Scientist: The target is the CENP-V/GFA domain-containing protein from Venturia.

Target sequence: MATINPPHEYKGSCQCGQVVFKASLSKPLTEPPYRITNCSCSICTRNGILNVYVPRSDVTFLSGWDALKNFRFNTRSVEHKFCPECGSSVLIDPLCFYNGVEGFEKAPDILGLNVRMFEGVDVKKLELTGQGAFATLREMMGSGPA

Starting minibinder: SRMERLIARLESLIQELVRLIAEEEMNERKARSVMRQMLDVLEAMQEENGDDVLDIIADLNHILEAAKFFYENRQ

This is the structural model for those sequences.
Amino acid sequence: MATINPPHEYKGSCQCGQVVFKASLSKPLTEPPYRITNCSCSICTRNGILNVYVPRSDVTFLSGWDALKNFRFNTRSVEHKFCPECGSSVLIDPLCFYNGVEGFEKAPDILGLNVRMFEGVDVKKLELTGQGAFATLREMMGSGPA
Amino acid sequence: SRMERLIARLESLIQELVRLIAEEEMNERKARSVMRQMLDVLEAMQEENGDDVLDIIADLNHILEAAKFFYENRQ
Repeated sequence: MATINPPHEYKGSCQCGQVVFKASLSKPLTEPPYRITNCSCSICTRNGILNVYVPRSDVTFLSGWDALKNFRFNTRSVEHKFCPECGSSVLIDPLCFYNGVEGFEKAPDILGLNVRMFEGVDVKKLELTGQGAFATLREMMGSGPA
Repeated sequence: SRMERLIARLESLIQELVRLIAEEEMNERKARSVMRQMLDVLEAMQEENGDDVLDIIADLNHILEAAKFFYENRQ
């Protein structure tokens, strides 16, 4: 296997080890474009979820993908995937939001990985953001061409 | 209810924004118009329900965060 620039690889697992994955990121998790979102909503605070958003294509599940269970609440817009054996909140998958919607064949296929599942990552050293939809939209509007 | 209609409108606007972002050449003027409309809907939701808006739209906010990542890294 020949690579010019090896990716920054992170291995993650649920508490019981049934679910194991590898995230091959283009840059270290601690650097842009990656942001660690510390959402204050009830599901994220109750389950200790700290999300990094990465392309699905950068993630390989070595085991346990089929064992993950889905939870949806309120708008039921995304799948919160957790390990049913140990209860670990592993990721969110927004792909179902686009199911059946015309024109979404090129839609972004982005996962939110819970960084607490990563091995060797000290969450106390991560820069966390607590952005809500207002701030997110304002940042997006300010970053476009004038 | 009014909140249910606001949620449905927000969902529709997010879907349109994601479609615009996914296009090879994004229509910036249209994208900004959609984002402005989304801010208006969020503002109306806050007036309707106050402090509970984040939990009501938490998953839509996660979708928006994912879209922002894609938007900023389209290359």

Colleague: Every structure and outcome here is computed, and none has been confirmed by experiment.

Scientist: The first mutant is I56T+K68D+F69W, all on binder helix 3. Ile56 grazes target Asn74 and Thr75, Lys68 pairs with target Glu139 near Arg35, and Phe69 nestles among target Pro33, Tyr34, Tyr53, Val54, Pro55 and Ile110. A gain or a loss for binding?

Colleague: A predicted loss, so the start remains our template. Asp68 pairs with target Arg35 but gives up Thr136, Glu139 and Met140. Trp69 hydrogen-bonds to the target's Tyr53 backbone but leaves Pro33, Tyr34 and Val54, while Thr56 changes little. The new polar bonds may not repay the lost packing.

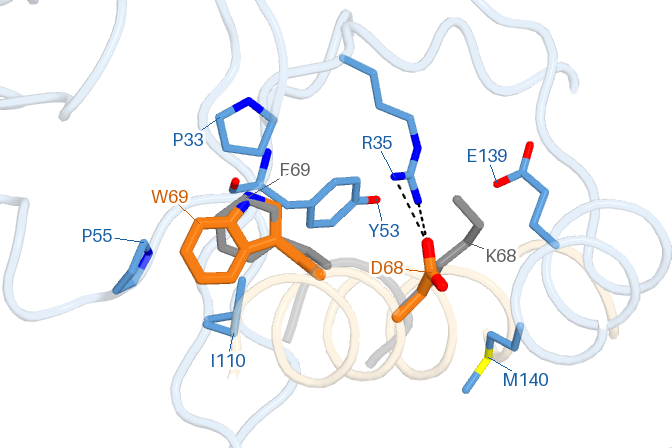
F69W and K68D near target Tyr53 and Arg35, with old side chains gray, new ones orange and target residues blue. In every panel, a dashed line is a polar contact in that particular model; the text goes by what most predictions agree on, which may be fewer bonds.

Scientist: Binder Leu60 rests against target Thr75 and Phe97. Which binds more strongly, L60A or the template?

Colleague: Neither; they look equivalent in the prediction. Ala60 has no lasting contact, and binder helix 1 slips off target Phe97. New hydrogen bonds to target Asn74 and Thr75 may compensate.

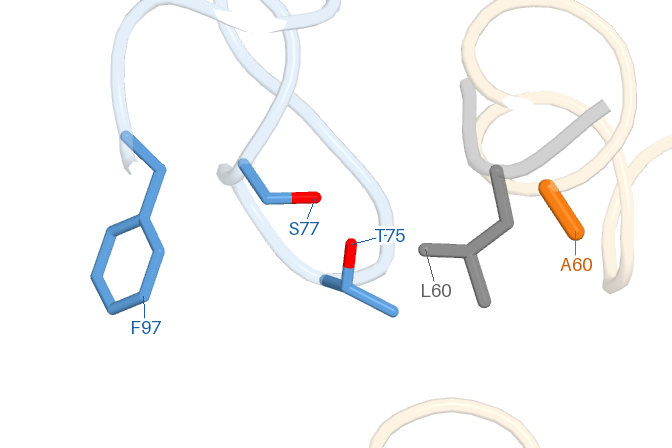
L60A beside target Thr75, Ser77 and Phe97.

Scientist: Binder Ile63 touches target Ser77, Val78 and Phe97. Is it true that I63V binds more poorly?

Colleague: No, it is predicted to bind more strongly, and becomes the template. Val63 keeps only target Phe97. Being a methyl group shorter, it may relieve crowding beside the target's Ser77 and Val78 loop.

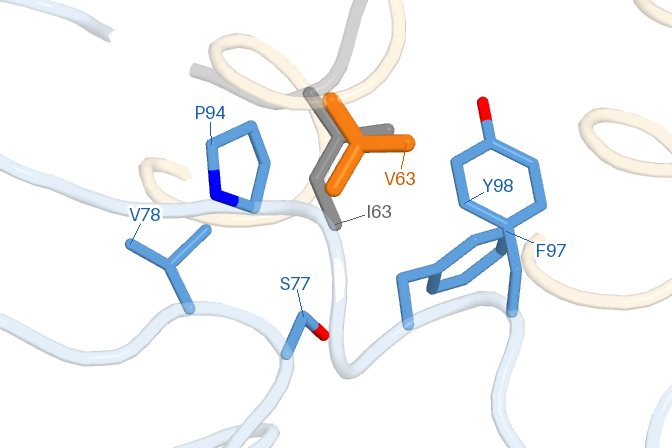
I63V near target Ser77, Val78 and Phe97.

Scientist: Binder Gln15, on helix 1, lies against target Phe97 and Val101. Leu54 skims target Gln131, and Ile56 skims Asn74 and Thr75. Should I expect Q15I+L54A+I56L to boost binding?

Colleague: No, expect no change. Ile15 keeps the same partners, and Ala54 and Leu56 remain marginal, so these swaps seem to add little useful contact.

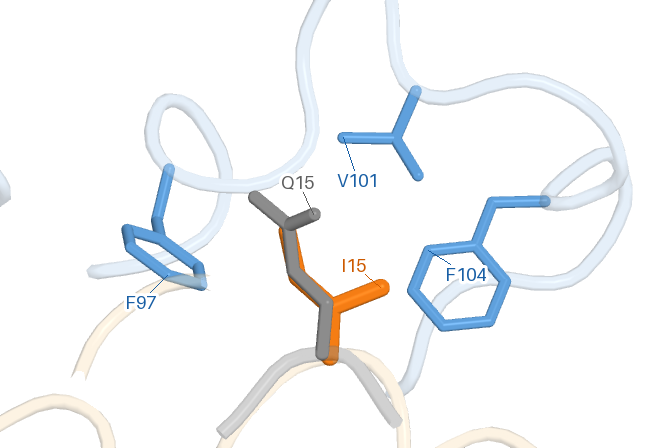
Q15I beside target Phe97, Val101 and Phe104.

Scientist: Binder Arg36, on helix 2, brushes target Met141, and Leu54 brushes Gln131. Asp55 sits against target Cys41 and hydrogen-bonds to Ser42's side chain and backbone. With R36E+L54I+D55L, do we lose affinity?

Colleague: Yes, predicted affinity falls. Glu36 leans on target Met141 and Ile54 stays peripheral. Leu55 keeps just a backbone bond to target Asn74, since its side chain cannot accept hydrogen bonds. Losing the hold on Ser42 is the likeliest cause, though it isn't isolated.

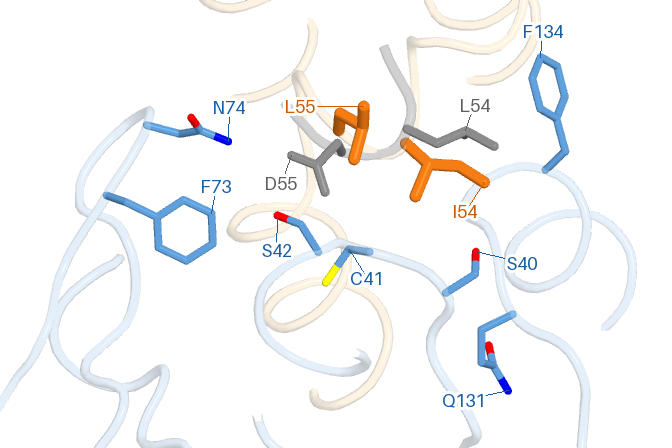
D55L and L54I near target Ser40, Cys41, Ser42 and Asn74.

Scientist: Binder Gln15 meets target Phe97 and Val101. On helix 2, Leu42 contacts target Ala133 and Phe134, and Glu43 just reaches Phe134. How does Q15A+L42I+E43Y change affinity?

Colleague: It probably leaves it unchanged in the model. Ala15 hardly reaches the target, Ile42 retains Phe134, and Tyr43 hydrogen-bonds to target Arg138. Small gains and losses may cancel.

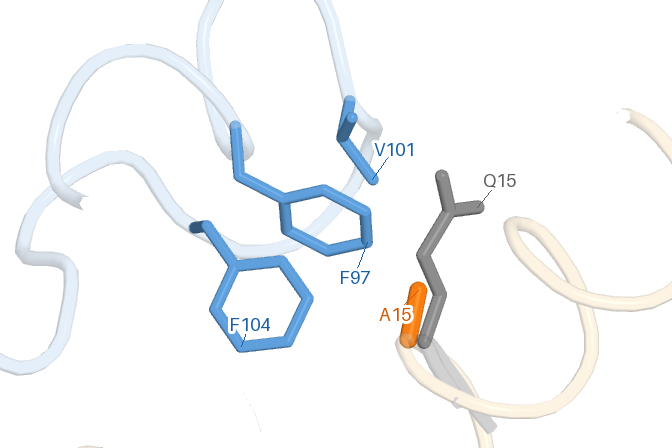
Q15A facing target Phe97, Val101 and Phe104.

Scientist: Near the end of helix 3, binder Lys68 touches target Met140, Glu72 has no regular partner, and Asn73 touches target Pro33. Would K68Q+E72F+N73A be a gain or a loss?

Colleague: A predicted gain, and this is our new template. Phe72 reaches target Pro33, Arg35, Thr136 and Met140. Gln68 hydrogen-bonds to the target's Ala133 backbone, and Ala73 keeps Pro33. The ring plausibly covers unused surface, while glutamine removes a positive charge near Arg35, but the swaps share the credit.

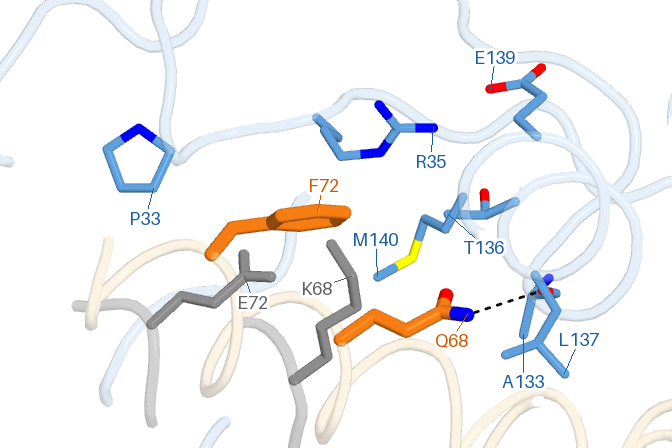
K68Q and E72F near target Pro33, Arg35, Ala133, Thr136 and Met140.

Scientist: Ser1, at the binder's tip, makes no persistent target contact. How does S1G rank against the template?

Colleague: Their predicted binding is equivalent. Gly1 is also out of contact, presumably too remote to matter.

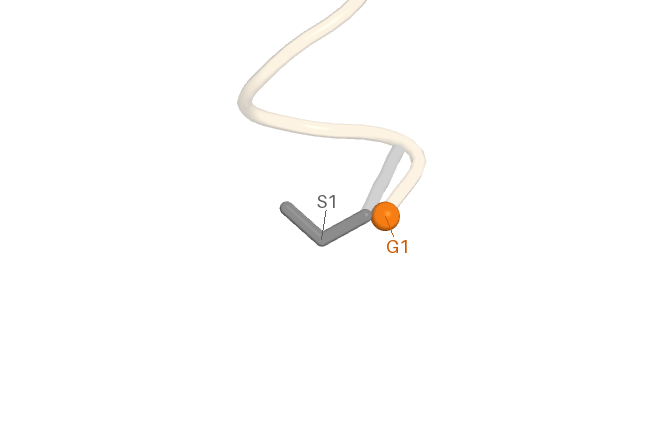
S1G, with no target residue close enough to draw.

Scientist: Binder Glu11 touches target Phe97, and Gln15 touches Phe97, Val101 and Phe104. Glu65, on helix 3, hydrogen-bonds to target Tyr53 amid Thr37, Gly132 and Ala133. Is it true that E11R+Q15I+E65Q binds more poorly?

Colleague: No, predicted binding is comparable. Arg11 adds a bond to the target's Phe97 backbone, and Ile15 drops Phe104. Gln65 leaves target Gly132 and Ala133 but still bonds to Tyr53, so the charge there may be dispensable.

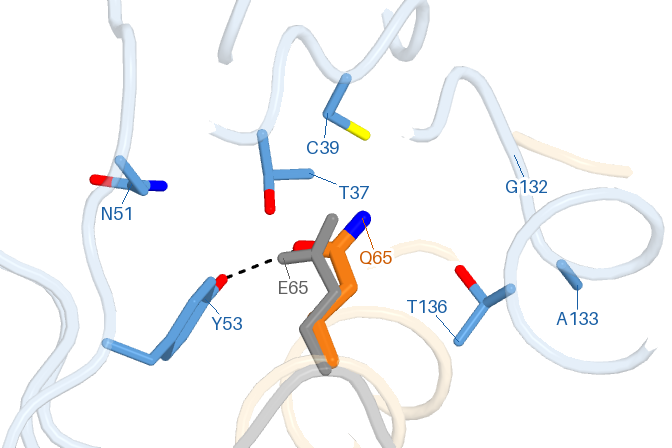
E65Q near target Thr37, Tyr53, Gly132 and Ala133.

Scientist: Binder Leu39, on helix 2, lies along target Leu137, Arg138 and Met141. Should I expect a boost from L39I?

Colleague: No, expect no change. Ile39 keeps target Leu137 and trades the others for Phe134. This largely hydrophobic face of the target helix seems to accept either shape.

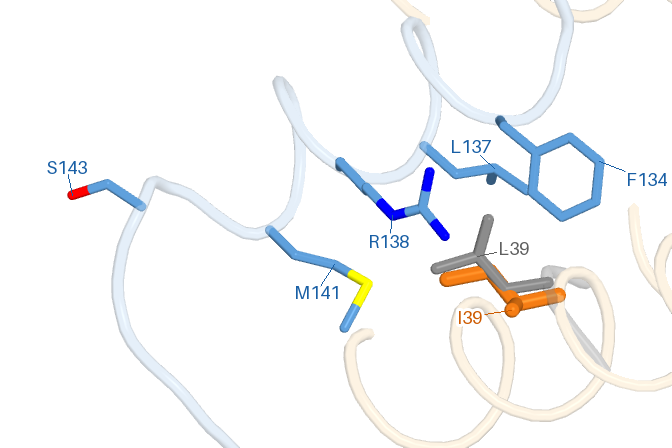
L39I beside target Phe134, Leu137, Arg138 and Met141.

Scientist: Binder Ser1 is free, Ile56 bonds through its backbone to target Asn74, and Leu60 meets target Thr75 and Phe97. If we make S1G+I56L+L60D, do we lose affinity?

Colleague: Yes, it is predicted to fall. Gly1 stays free and Leu56 keeps the bond, but Asp60 only grazes target Asn74. The first two swaps appeared in neutral mutants, which points to Asp60. Alanine was tolerated there earlier, so a charge beside the target's Phe97 ring probably matters more than the lost bulk.

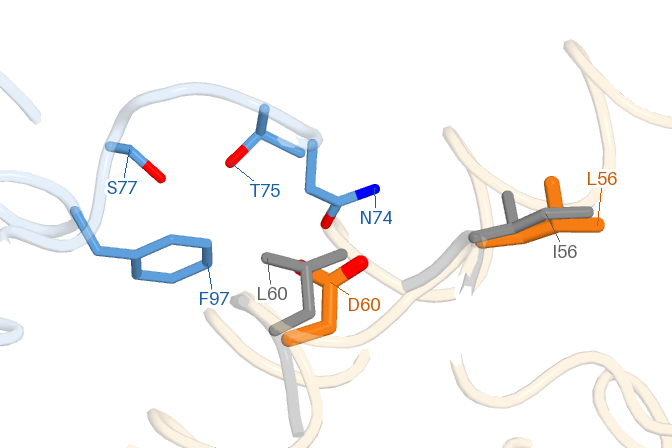
L60D and I56L near target Asn74, Thr75 and Phe97.

Scientist: Binder Arg32, on helix 2, bonds to the target's Met140 backbone. Asp59 bonds to the backbone of target Thr75, Arg76 and Ser77, and to Thr75's side chain. Phe69 fills its pocket between target Pro33 and Ile110. How does R32E+D59N+F69I change affinity?

Colleague: It probably lowers it, going by the prediction. Glu32 loses its bond, Asn59 swaps that network for target Phe73, and Ile69 reaches only target Tyr53 and Ile110. A carboxylate suits a loop offering backbone NH groups better than an amide does, but any of these losses could be responsible.

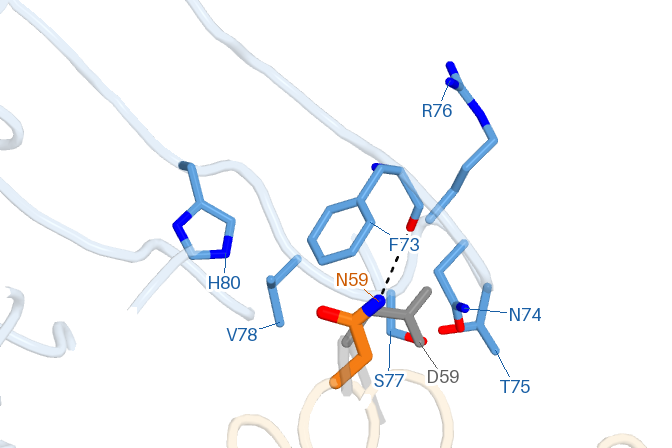
D59N beside the target loop from Phe73 to Val78.

Scientist: Binder Leu10, on helix 1, has no stable target partner. Arg36 touches target Met141, and Ala73 touches Pro33. Is L10F+R36M+A73E a gain or a loss?

Colleague: A large predicted loss. Phe10 stays off the target, Met36 touches target Arg138 and Met141, and Glu73 leaves Pro33. Binder helix 1 loses contacts with target Phe97, Val101 and Pro108, perhaps because the bulkier Phe10 shifts the bundle. The contacts don't settle it.

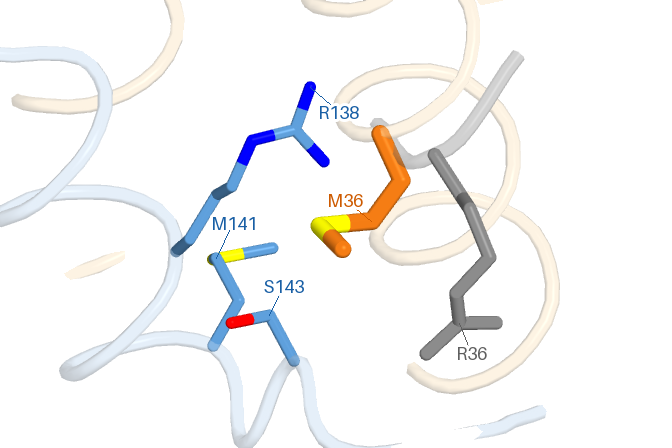
R36M near target Arg138, Met141 and Ser143.

Scientist: Binder Gln15 sits against target Phe97, Val101 and Phe104. Which binds more strongly, Q15H or the template?

Colleague: Neither, by prediction. His15 keeps those partners and adds target Tyr98 without evident benefit. With isoleucine and alanine also appearing in neutral mutants, the position seems permissive toward modest side chains.

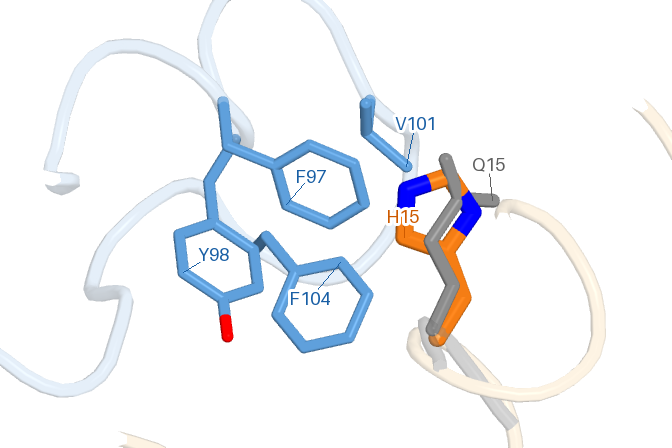
Q15H among target Phe97, Tyr98, Val101 and Phe104.

Scientist: Binder Glu24, in a loop, and Gln46, on helix 2, hold nothing on the target. Glu65 bonds to target Tyr53. Is it true that E24P+Q46V+E65Q weakens binding?

Colleague: No, computed binding is comparable. Pro24 stays clear, Val46 picks up target Phe134, and Gln65 again preserves the Tyr53 bond, which may be what this position chiefly needs.

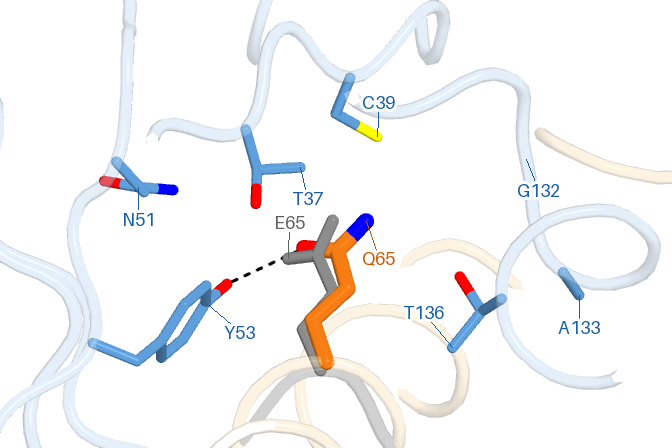
E65Q beside target Thr37, Asn51 and Tyr53.

Scientist: Take E65M alone, replacing the binder glutamate that bonds to target Tyr53 and touches Thr37, Gly132 and Ala133. Should I expect a boost?

Colleague: No, expect a decline. Met65 touches target Thr37 and Tyr53, just as glutamine did, but makes no hydrogen bond. That comparison suggests the tyrosine's hydroxyl needs a polar partner.

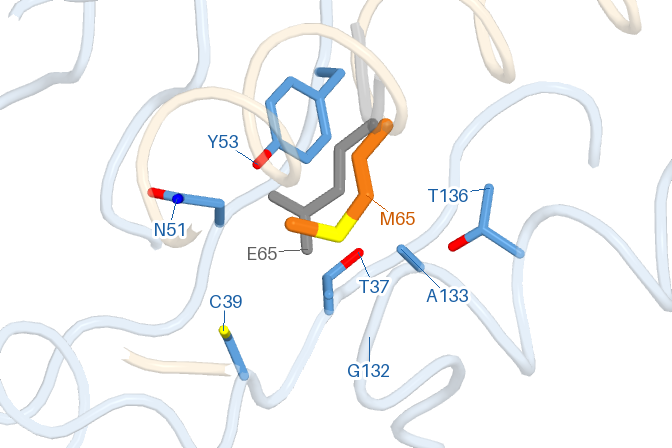
E65M near target Thr37, Tyr53 and Ala133.

Scientist: Binder Arg36 contacts target Met141. On helix 3, Ala58 sits against target Cys41 and Phe73, and Tyr71 against Met140. With R36K+A58W+Y71P, do we lose affinity?

Colleague: Yes, predicted affinity falls sharply, and the complex is too uncertain to read contacts from. Tryptophan may not fit where alanine did, and proline, lacking a backbone NH, could disrupt helix 3. Both remain guesses.

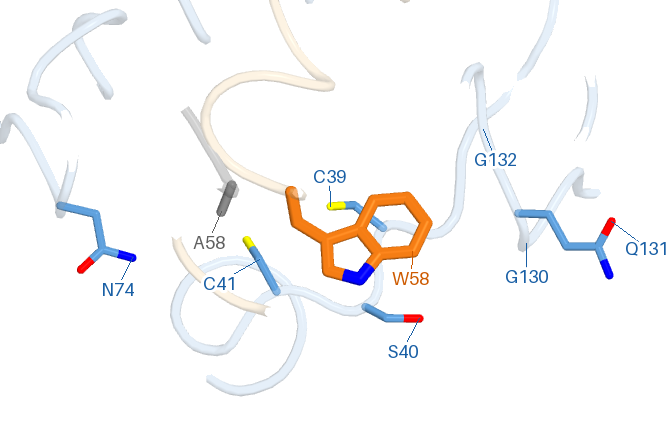
A58W near target Cys39, Ser40, Cys41 and Asn74.

Scientist: Binder Gln15 touches target Phe97, Val101 and Phe104, Gln46 is unengaged, and Asp55 bonds to both the side chain and backbone of target Ser42. How does Q15W+Q46D+D55S change affinity?

Colleague: It probably lowers it a great deal in the model. Trp15 retains only target Phe104, and binder Glu11 and Ile14 come off Phe97. Asp46 touches nothing, and Ser55 loses the bond to the target's Ser42 side chain. An oversized ring displacing helix 1 and a looser hold on Ser42 could both contribute.

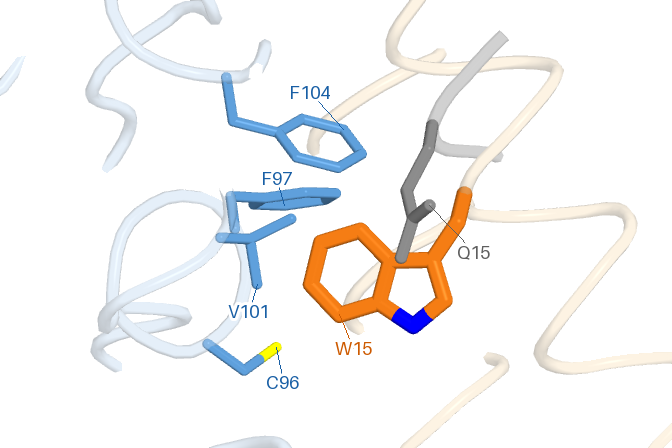
Q15W near target Cys96, Phe97, Val101 and Phe104.

Scientist: Binder Arg36 meets target Met141, and Leu64, on helix 3, meets Ala133 and Leu137. Phe69 occupies the pocket lined by target Pro33, Tyr53, Pro55 and Ile110. Would R36Q+L64N+F69R be a gain or a loss?

Colleague: A large predicted loss. Gln36 scarcely reaches target Met141, Asn64 shifts to Phe134, and Arg69 keeps only Tyr53, bonding to its backbone. Putting polar groups into these hydrophobic sites is the likely cost.

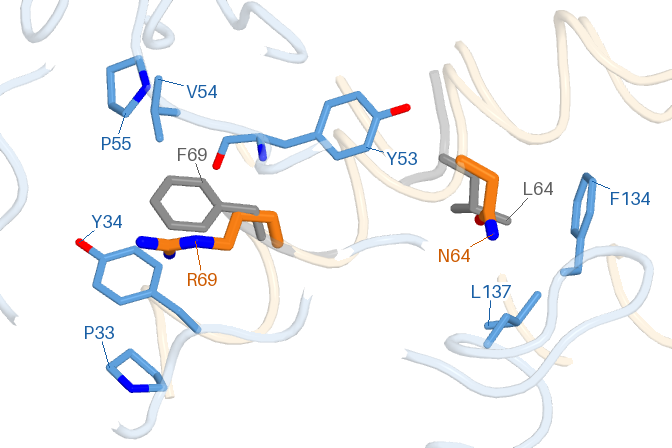
F69R and L64N near target Tyr53, Pro55, Phe134 and Leu137.

Scientist: Which design comes out best overall?

Colleague: The template carrying I63V+K68Q+E72F+N73A. It is predicted to bind far better than the start, with a confidently modelled interface.

Final sequence: SRMERLIARLESLIQELVRLIAEEEMNERKARSVMRQMLDVLEAMQEENGDDVLDIIADLNHVLEAAQFFYFARQ

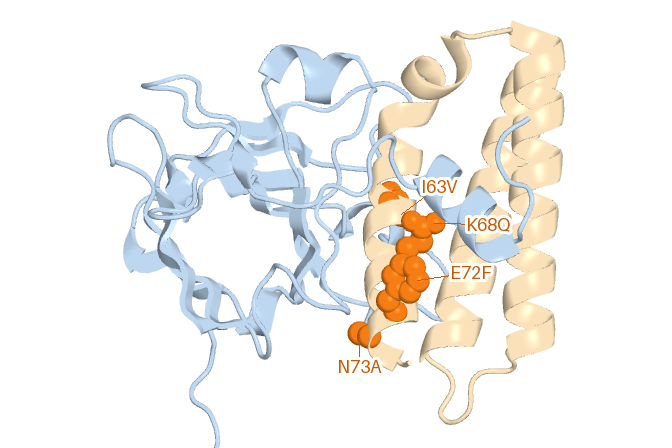
The final complex, with the target pale blue, the binder pale orange and side chains that differ from the start as orange spheres.

Scientist: So what does this target want from a binder?

Colleague: The predictions favor a helix 3 that combines polar anchors with fitted hydrophobic groups. The binder's anchors are Asp55 for target Ser42, Asp59 for the Thr75 to Ser77 loop, and glutamate or glutamine at 65 for Tyr53. The hydrophobic groups are a compact Val63 against target Phe97, Leu64 against Leu137, and Phe69 in the pocket by Tyr53. Binder Gln68, Phe72 and Ala73 are favored as a set, spanning target Pro33 to Met140.

On the flanks, binder Ile14 and Val18 cover target Phe97, Tyr98 and Phe104, while Met35, Met38 and leucine or isoleucine at 39 cover Leu137. Binder position 15 accepts several modest side chains.

The predictions disfavor methionine at binder position 65. Less certainly, since these swaps came in groups, they argue against aspartate at 60, tryptophan at 15 or 58, proline at 71, a polar residue at 64, and replacing Asp55, Asp59 or Phe69. Every mutant changing binder Arg36 also fared worse, though each carried another plausible culprit.